Substitutions in an antibody Fv against a YlbF family regulator

A lone tyrosine stands out among the glutamates and lysines of the mostly helical site considered here. It belongs to a YlbF family regulator from a candidate division WWE3 bacterium, the target of this antibody Fv design. Every structure and effect on binding below was computed, not measured.

Target sequence: MTASLTAKQIKEKIQSYQAELEELTQKYNELVKKGGGGRVIHEDAASEYKFFKRKVLEGRIKLTEEIIDEYQNLLEN

Starting Fv: VH: EVQLVESGGGLVQPGGSLRLSCAASGFPVDKYGMHWVRQAPGKGLEWVAGISEGGDETYYADSVKGRFTISADTSKNTAYLQMNSLRAEDTAVYYCARNYTQALNVLAYWGQGTLVTVSS VL: DIQMTQSPSSLSASVGDRVTITCRASQDIEDKLAWYQQKPGKAPKLLISWADSLQSGVPSRFSGSGSGTDFTLTISSLQPEDFATYYCQQYKSHPLTFGQGTKVEIK

Numbering runs sequentially along each chain. Antibody residues are labelled VH or VL, and unlabelled residues are the target's.

The first mutant was VH Tyr100→Trp + VH Val106→Thr, both in CDR-H3. The starting Fv had no reliable placement, so the old contacts were unknown. Predicted affinity was higher, and this became the current lead. VH Trp100 lay against target Glu65 and Asp69, while VH Thr106 made no consistent contact. The larger ring may have helped seat the loop, though neither substitution was tested alone.

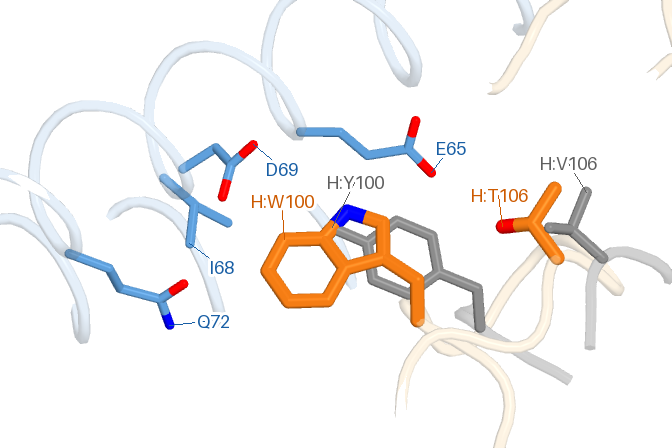
VH Tyr100→Trp + VH Val106→Thr near Glu65 and Asp69, with old side chains gray, new ones orange and target residues blue. Each close-up shows one of several predicted models, with close polar atoms joined by dashes; the discussion ignores those that don't recur across predictions.

VH Gln102→Ile + VL Asp52→Tyr + VL Ser53→Pro replaced a CDR-H3 glutamine resting on Glu22 and Thr25, a CDR-L2 aspartate paired with Lys62, and a serine hydrogen-bonded to Lys62 and Glu66. The predicted loss was large. No dependable binding mode remained, plausibly because three polar contacts gave way to more hydrophobic side chains.

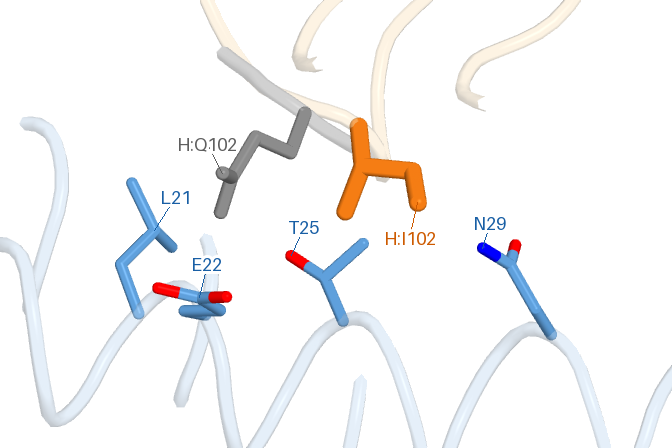
VH Gln102→Ile overlaid on the earlier pose, near Glu22 and Thr25.

In VH Thr101→Ile + VL Asp31→Ser + VL Ser53→Gly, the threonine had touched Leu21 and hydrogen-bonded to Glu65, the CDR-L1 aspartate had sat near like-charged Glu58, and the serine had bonded to Lys62 and Glu66. This was computed to be strongly unfavorable. The Fv's position became uncertain, and losing two hydrogen-bonding hydroxyls probably outweighed any relief from repulsion.

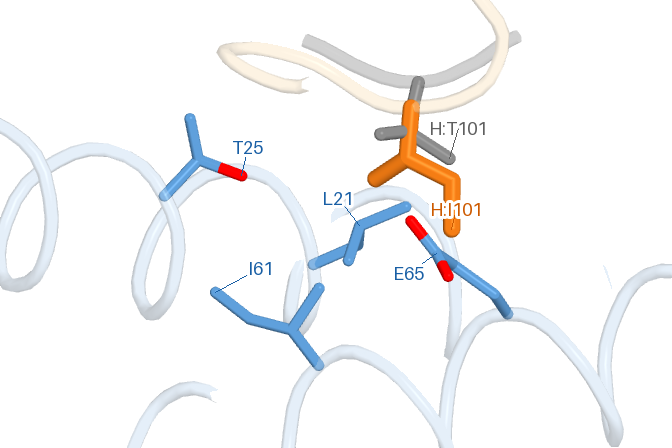
VH Thr101→Ile overlaid on the earlier pose, near Leu21 and Glu65.

Next came VH Glu53→Tyr + VH Gln102→Lys + VL Ser53→Asn. The CDR-H2 glutamate had only grazed Thr25 and Asn29, the glutamine had met Glu22 and Thr25, and the serine had reached Lys62 and Glu66. Predicted affinity was lower. Lysine might have paired with Glu22, but no trustworthy complex emerged, leaving the cause unclear.

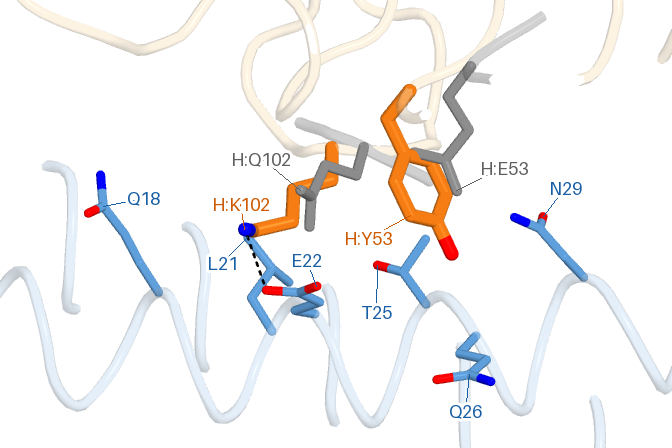
VH Gln102→Lys + VH Glu53→Tyr with Glu22, Thr25 and Asn29.

VH Ala103→Asp + VL Glu30→Pro + VL Leu54→Phe changed an alanine nestled against Thr25 and Ile61, a glutamate salt-bridged to Arg54 and Lys55, and a leucine without a regular partner. It was expected to hurt badly, and the Fv no longer settled in place. Likely costs were putting a charge beside hydrophobic Ile61 and giving up the salt bridges.

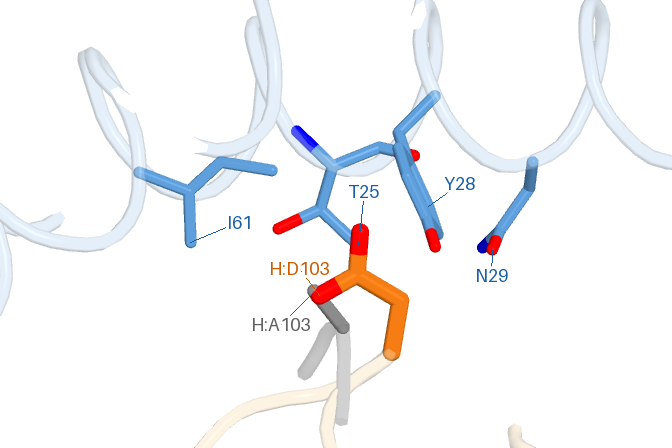
VH Ala103→Asp overlaid on the earlier pose, near Thr25 and Ile61.

VL Glu30→Leu + VL Asp52→Tyr + VL Leu54→Ala exchanged the acid facing Arg54 and Lys55, the acid facing Lys62, and the same unengaged leucine. Predicted affinity was far lower, with no clear binding orientation. The target's basic side chains appeared to need their acidic partners.

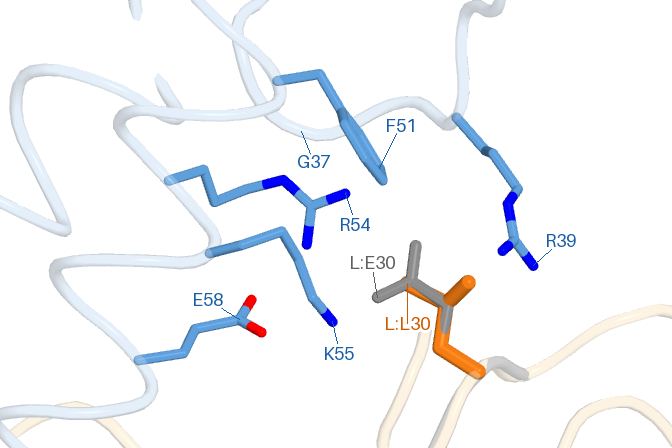
VL Glu30→Leu overlaid on the earlier pose, near Arg54, Lys55 and Glu58.

With VL Asp28→Leu + VL Leu54→Met, the outgoing residues were a CDR-L1 aspartate paired with Arg39 and that leucine again. Predicted affinity was essentially unchanged, so the current lead stayed. Neither new side chain held a contact, and VL Ser53 lost its bond to Lys62. Arg39 lies in a loop, where an exposed salt bridge may be worth little.

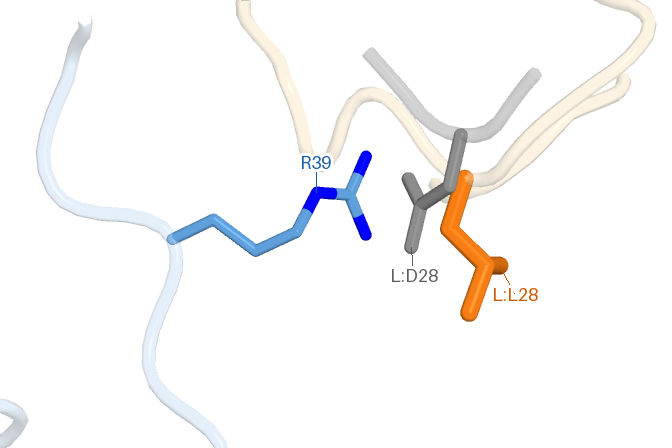
VL Asp28→Leu with Arg39.

VH Ala103→Tyr + VL Asp28→Glu + VL Trp50→Asn altered the alanine against Thr25 and Ile61, the partner of Arg39, and a CDR-L2 tryptophan that lay across Glu58 and Lys62 while hydrogen-bonding to Glu65. The result was a predicted loss. New contacts could not be assigned. Tyrosine may have crowded the alanine's space, and asparagine lacks the broad face of an indole.

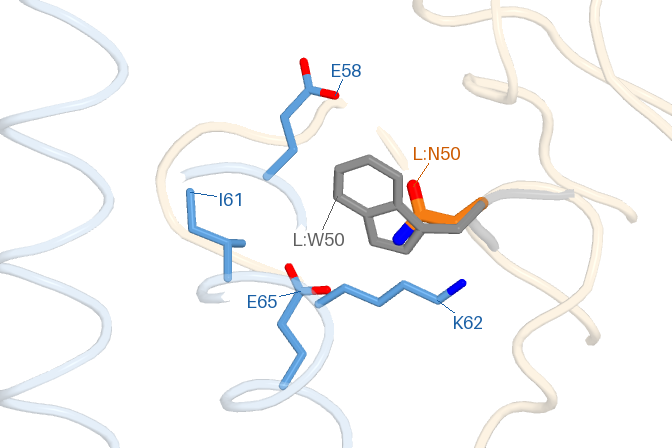
VL Trp50→Asn overlaid on the earlier pose, near Glu58, Lys62 and Glu65.

VH Ala103→Asp + VL Asp52→Arg + VL Ser53→Glu revisited that alanine along with the CDR-L2 pair holding Lys62 and Glu66. It was computed to be very unfavorable and gave no convincing complex. Repulsion seemed likely, since arginine would face Lys62 and glutamate would face Glu66, on top of the charge placed near Ile61.

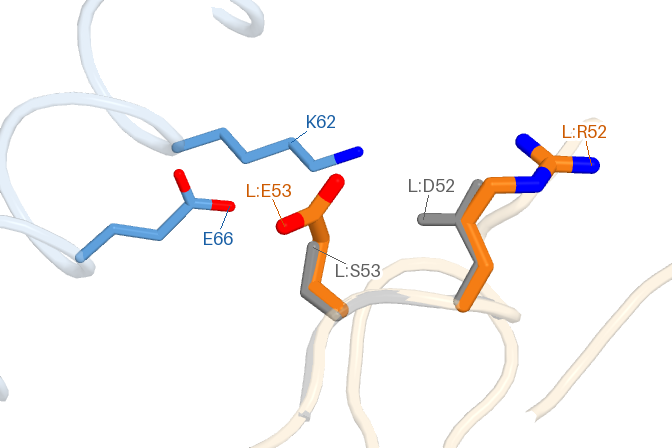
VL Ser53→Glu + VL Asp52→Arg overlaid on the earlier pose, near Lys62 and Glu66.

VH Thr101→Asn + VH Leu104→Phe stayed within CDR-H3, where the threonine had contacted Leu21 and Glu65 and the leucine had leaned on the site's tyrosine, Tyr28. This brought a predicted gain, and both substitutions joined the current lead. VH Asn101 kept the hydrogen bond to Glu65, while VH Phe104 spanned Tyr28, Glu58 and Ile61. VH Ala103 shifted from Thr25 to Tyr28, VH Gln102 left Glu22, and VL Ser53 released Lys62. Wider coverage by the aromatic ring was a plausible reason, but its share could not be separated from the asparagine's.

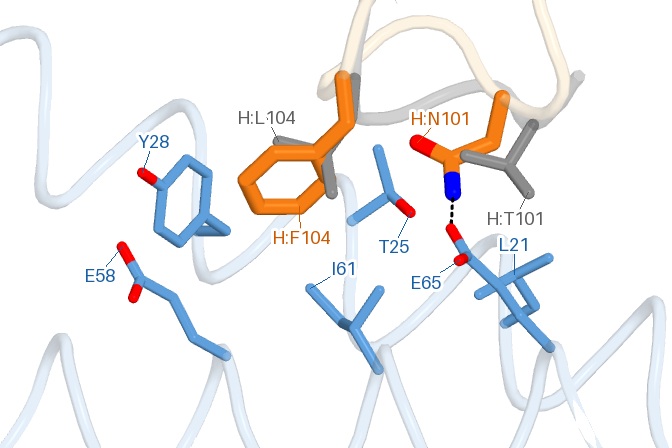
VH Thr101→Asn + VH Leu104→Phe with Tyr28, Glu58, Ile61 and Glu65.

In VH Trp100→Glu + VL Trp50→Gln + VL Ser53→Ala, the VH tryptophan had covered Glu65, Ile68 and Asp69, the VL tryptophan had engaged Glu58, Lys62 and Glu65, and the serine had bonded to Glu66. Predicted affinity fell steeply, leaving no well-defined interface. Removing both rings while pointing an acid at Glu65 and Asp69 was probably too costly.

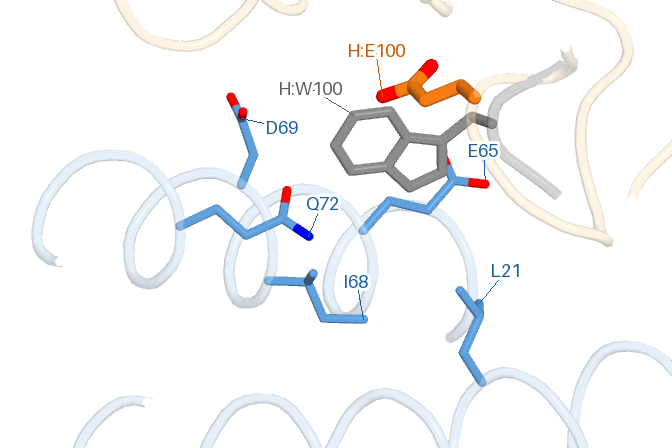
VH Trp100→Glu overlaid on the earlier pose, near Glu65, Ile68 and Asp69.

VH Trp100→Arg + VL Asp31→Asn + VL His94→Phe replaced the same VH tryptophan, the aspartate near Glu58, and a CDR-L3 histidine with no lasting contact. Predicted affinity was much higher, and all three were carried into the current lead. VH Arg100 formed salt bridges with Glu65 and Asp69, lying along Glu65 and hydrogen-bonding to its backbone. VL Asn31 just brushed Lys62, and VL Phe94 remained unengaged. VH Asn101 and VH Ala103 took over Thr25 from VH Gln102, which gained a backbone hydrogen bond with Asn29. Better charge matching probably explained the gain, as the mutant both supplied a cation to an acidic patch and removed an acid near Glu58.

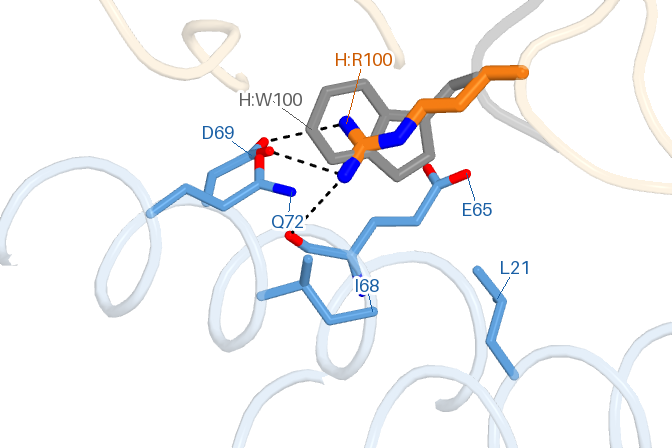
VH Trp100→Arg with Glu65, Ile68 and Asp69.

VH Lys31→His + VL Glu30→Tyr + VL Trp50→Asp changed a CDR-H1 lysine paired with Glu22, the glutamate bridging Arg54 and Lys55, and the tryptophan at Glu58, Lys62 and Glu65. A large predicted loss followed, and the Fv could not be placed reliably. Broken salt bridges and a new acid between two target glutamates could each have contributed.

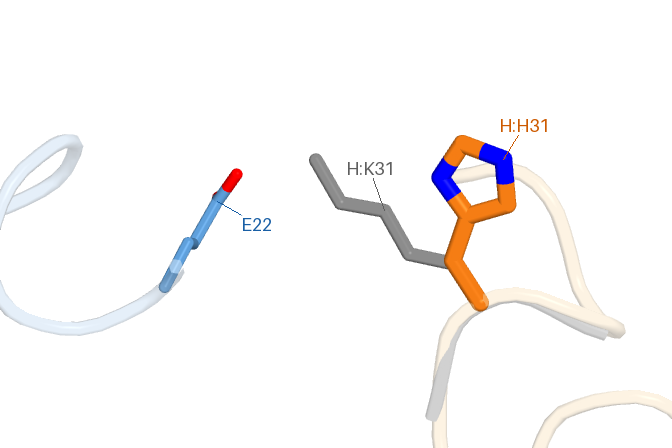
VH Lys31→His overlaid on the earlier pose, near Glu22.

VH Arg100→His + VL Ser53→Arg swapped the arginine holding Glu65 and Asp69 and the serine bonded to Glu66. This was expected to hurt greatly, and no firm pose was found. Histidine, short and mostly neutral, probably could not replace the salt bridges. The new arginine suited Glu66 in charge but may have been too bulky.

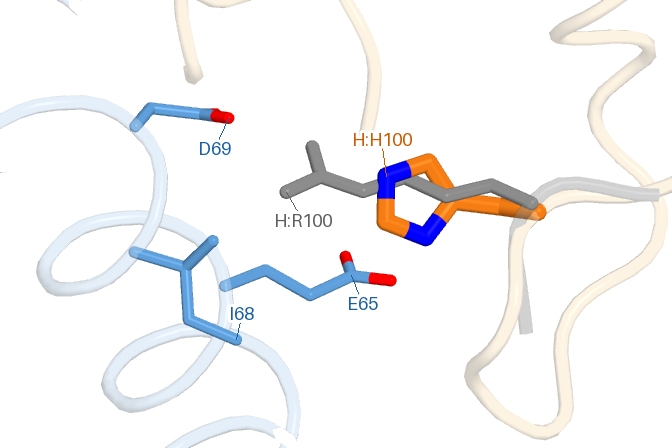
VH Arg100→His overlaid on the earlier pose, near Glu65 and Asp69.

For VH Phe104→Trp + VL Leu54→Phe, the phenylalanine had rested on Tyr28, Glu58 and Ile61, and the leucine had skimmed Asp69. The pair was computed to be strongly unfavorable. VH Trp104 kept Tyr28 and Glu58 but lost Ile61, while VL Phe54 still only skimmed Asp69. VH Gln102 gained a hydrogen bond to Thr25, but VH Arg100 lost its Glu65 salt bridge and VL Ser56 its bond to Gln72. The extra bulk may have nudged the interface out of alignment.

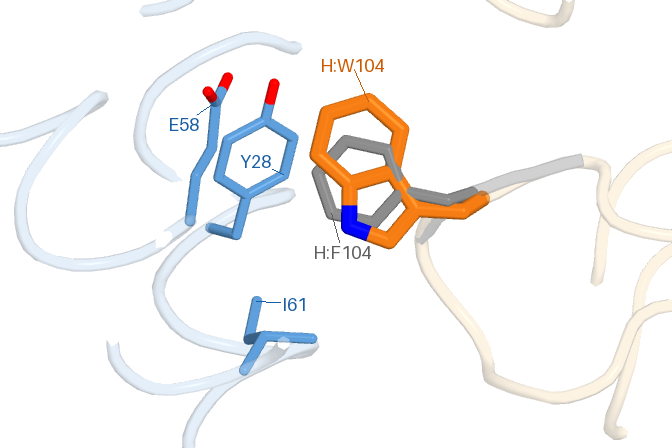
VH Phe104→Trp with Tyr28, Glu58 and Ile61.

VH Asn101→Thr + VL Asp52→Tyr + VL Ser56→Glu replaced the asparagine contacting Leu21, Thr25 and Glu65, the aspartate paired with Lys62, and a serine touching Asp69 and bonded to Gln72. Predicted affinity was far lower, and the binding mode was unresolved. Threonine had been tolerated earlier, so suspicion fell on removing the Lys62 salt bridge and adding an acid beside Asp69.

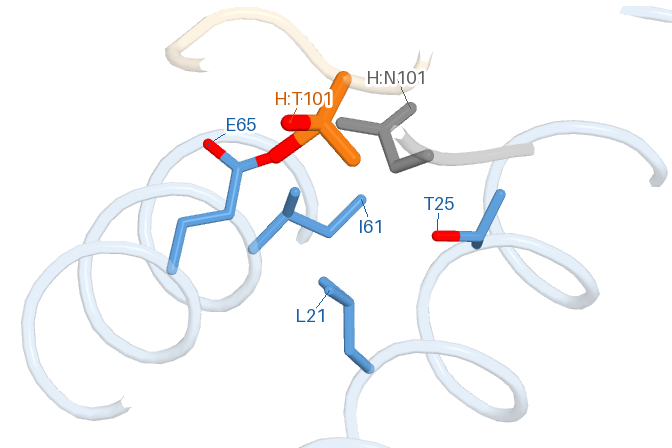
VH Asn101→Thr overlaid on the earlier pose, near Leu21, Thr25 and Glu65.

The best design overall carried VH Tyr100→Arg + VH Thr101→Asn + VH Leu104→Phe + VH Val106→Thr + VL Asp31→Asn + VL His94→Phe. It had a confidently modelled interface and far higher predicted affinity than the start.

Final Fv: VH: EVQLVESGGGLVQPGGSLRLSCAASGFPVDKYGMHWVRQAPGKGLEWVAGISEGGDETYYADSVKGRFTISADTSKNTAYLQMNSLRAEDTAVYYCARNRNQAFNTLAYWGQGTLVTVSS VL: DIQMTQSPSSLSASVGDRVTITCRASQDIENKLAWYQQKPGKAPKLLISWADSLQSGVPSRFSGSGSGTDFTLTISSLQPEDFATYYCQQYKSFPLTFGQGTKVEIK

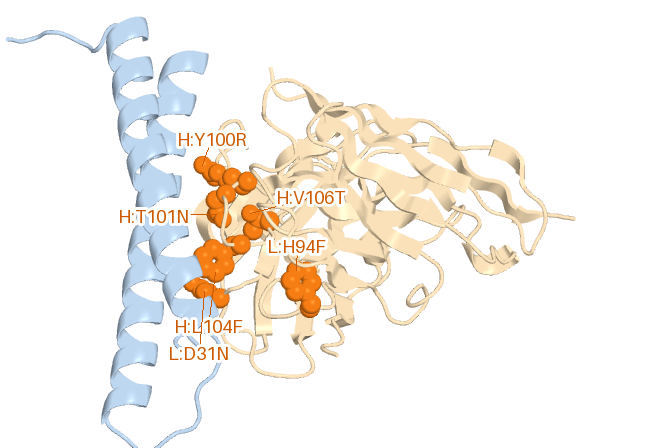
The final complex, with the target pale blue, the Fv pale orange and side chains differing from the start as orange spheres.

The predictions favored a binder that matched this target's charges around a small hydrophobic patch, although substitutions always came in groups, so single-position preferences remain inferences. In CDR-H3, that meant a long cation at VH 100 for Glu65 and Asp69, a hydrogen-bond donor at VH 101 for Glu65, a small uncharged residue at VH 103, and a phenyl ring at VH 104 across Tyr28 and Ile61. Around them, the favored design kept acids at VL 30 for Arg54 and Lys55 and at VL 52 for Lys62, tryptophan at VL 50, and small polar residues at VL 53 and VL 56, with a neutral residue at VL 31. Salt bridges from VH Lys31 to Glu22, VH Asp56 to Lys33 and VL Lys32 to Glu58 completed the pattern. The predictions argued against adding acids near Glu65, Glu66 or Asp69, trading the central salt bridges for hydrophobic residues, and enlarging VH Ala103 or VH Phe104.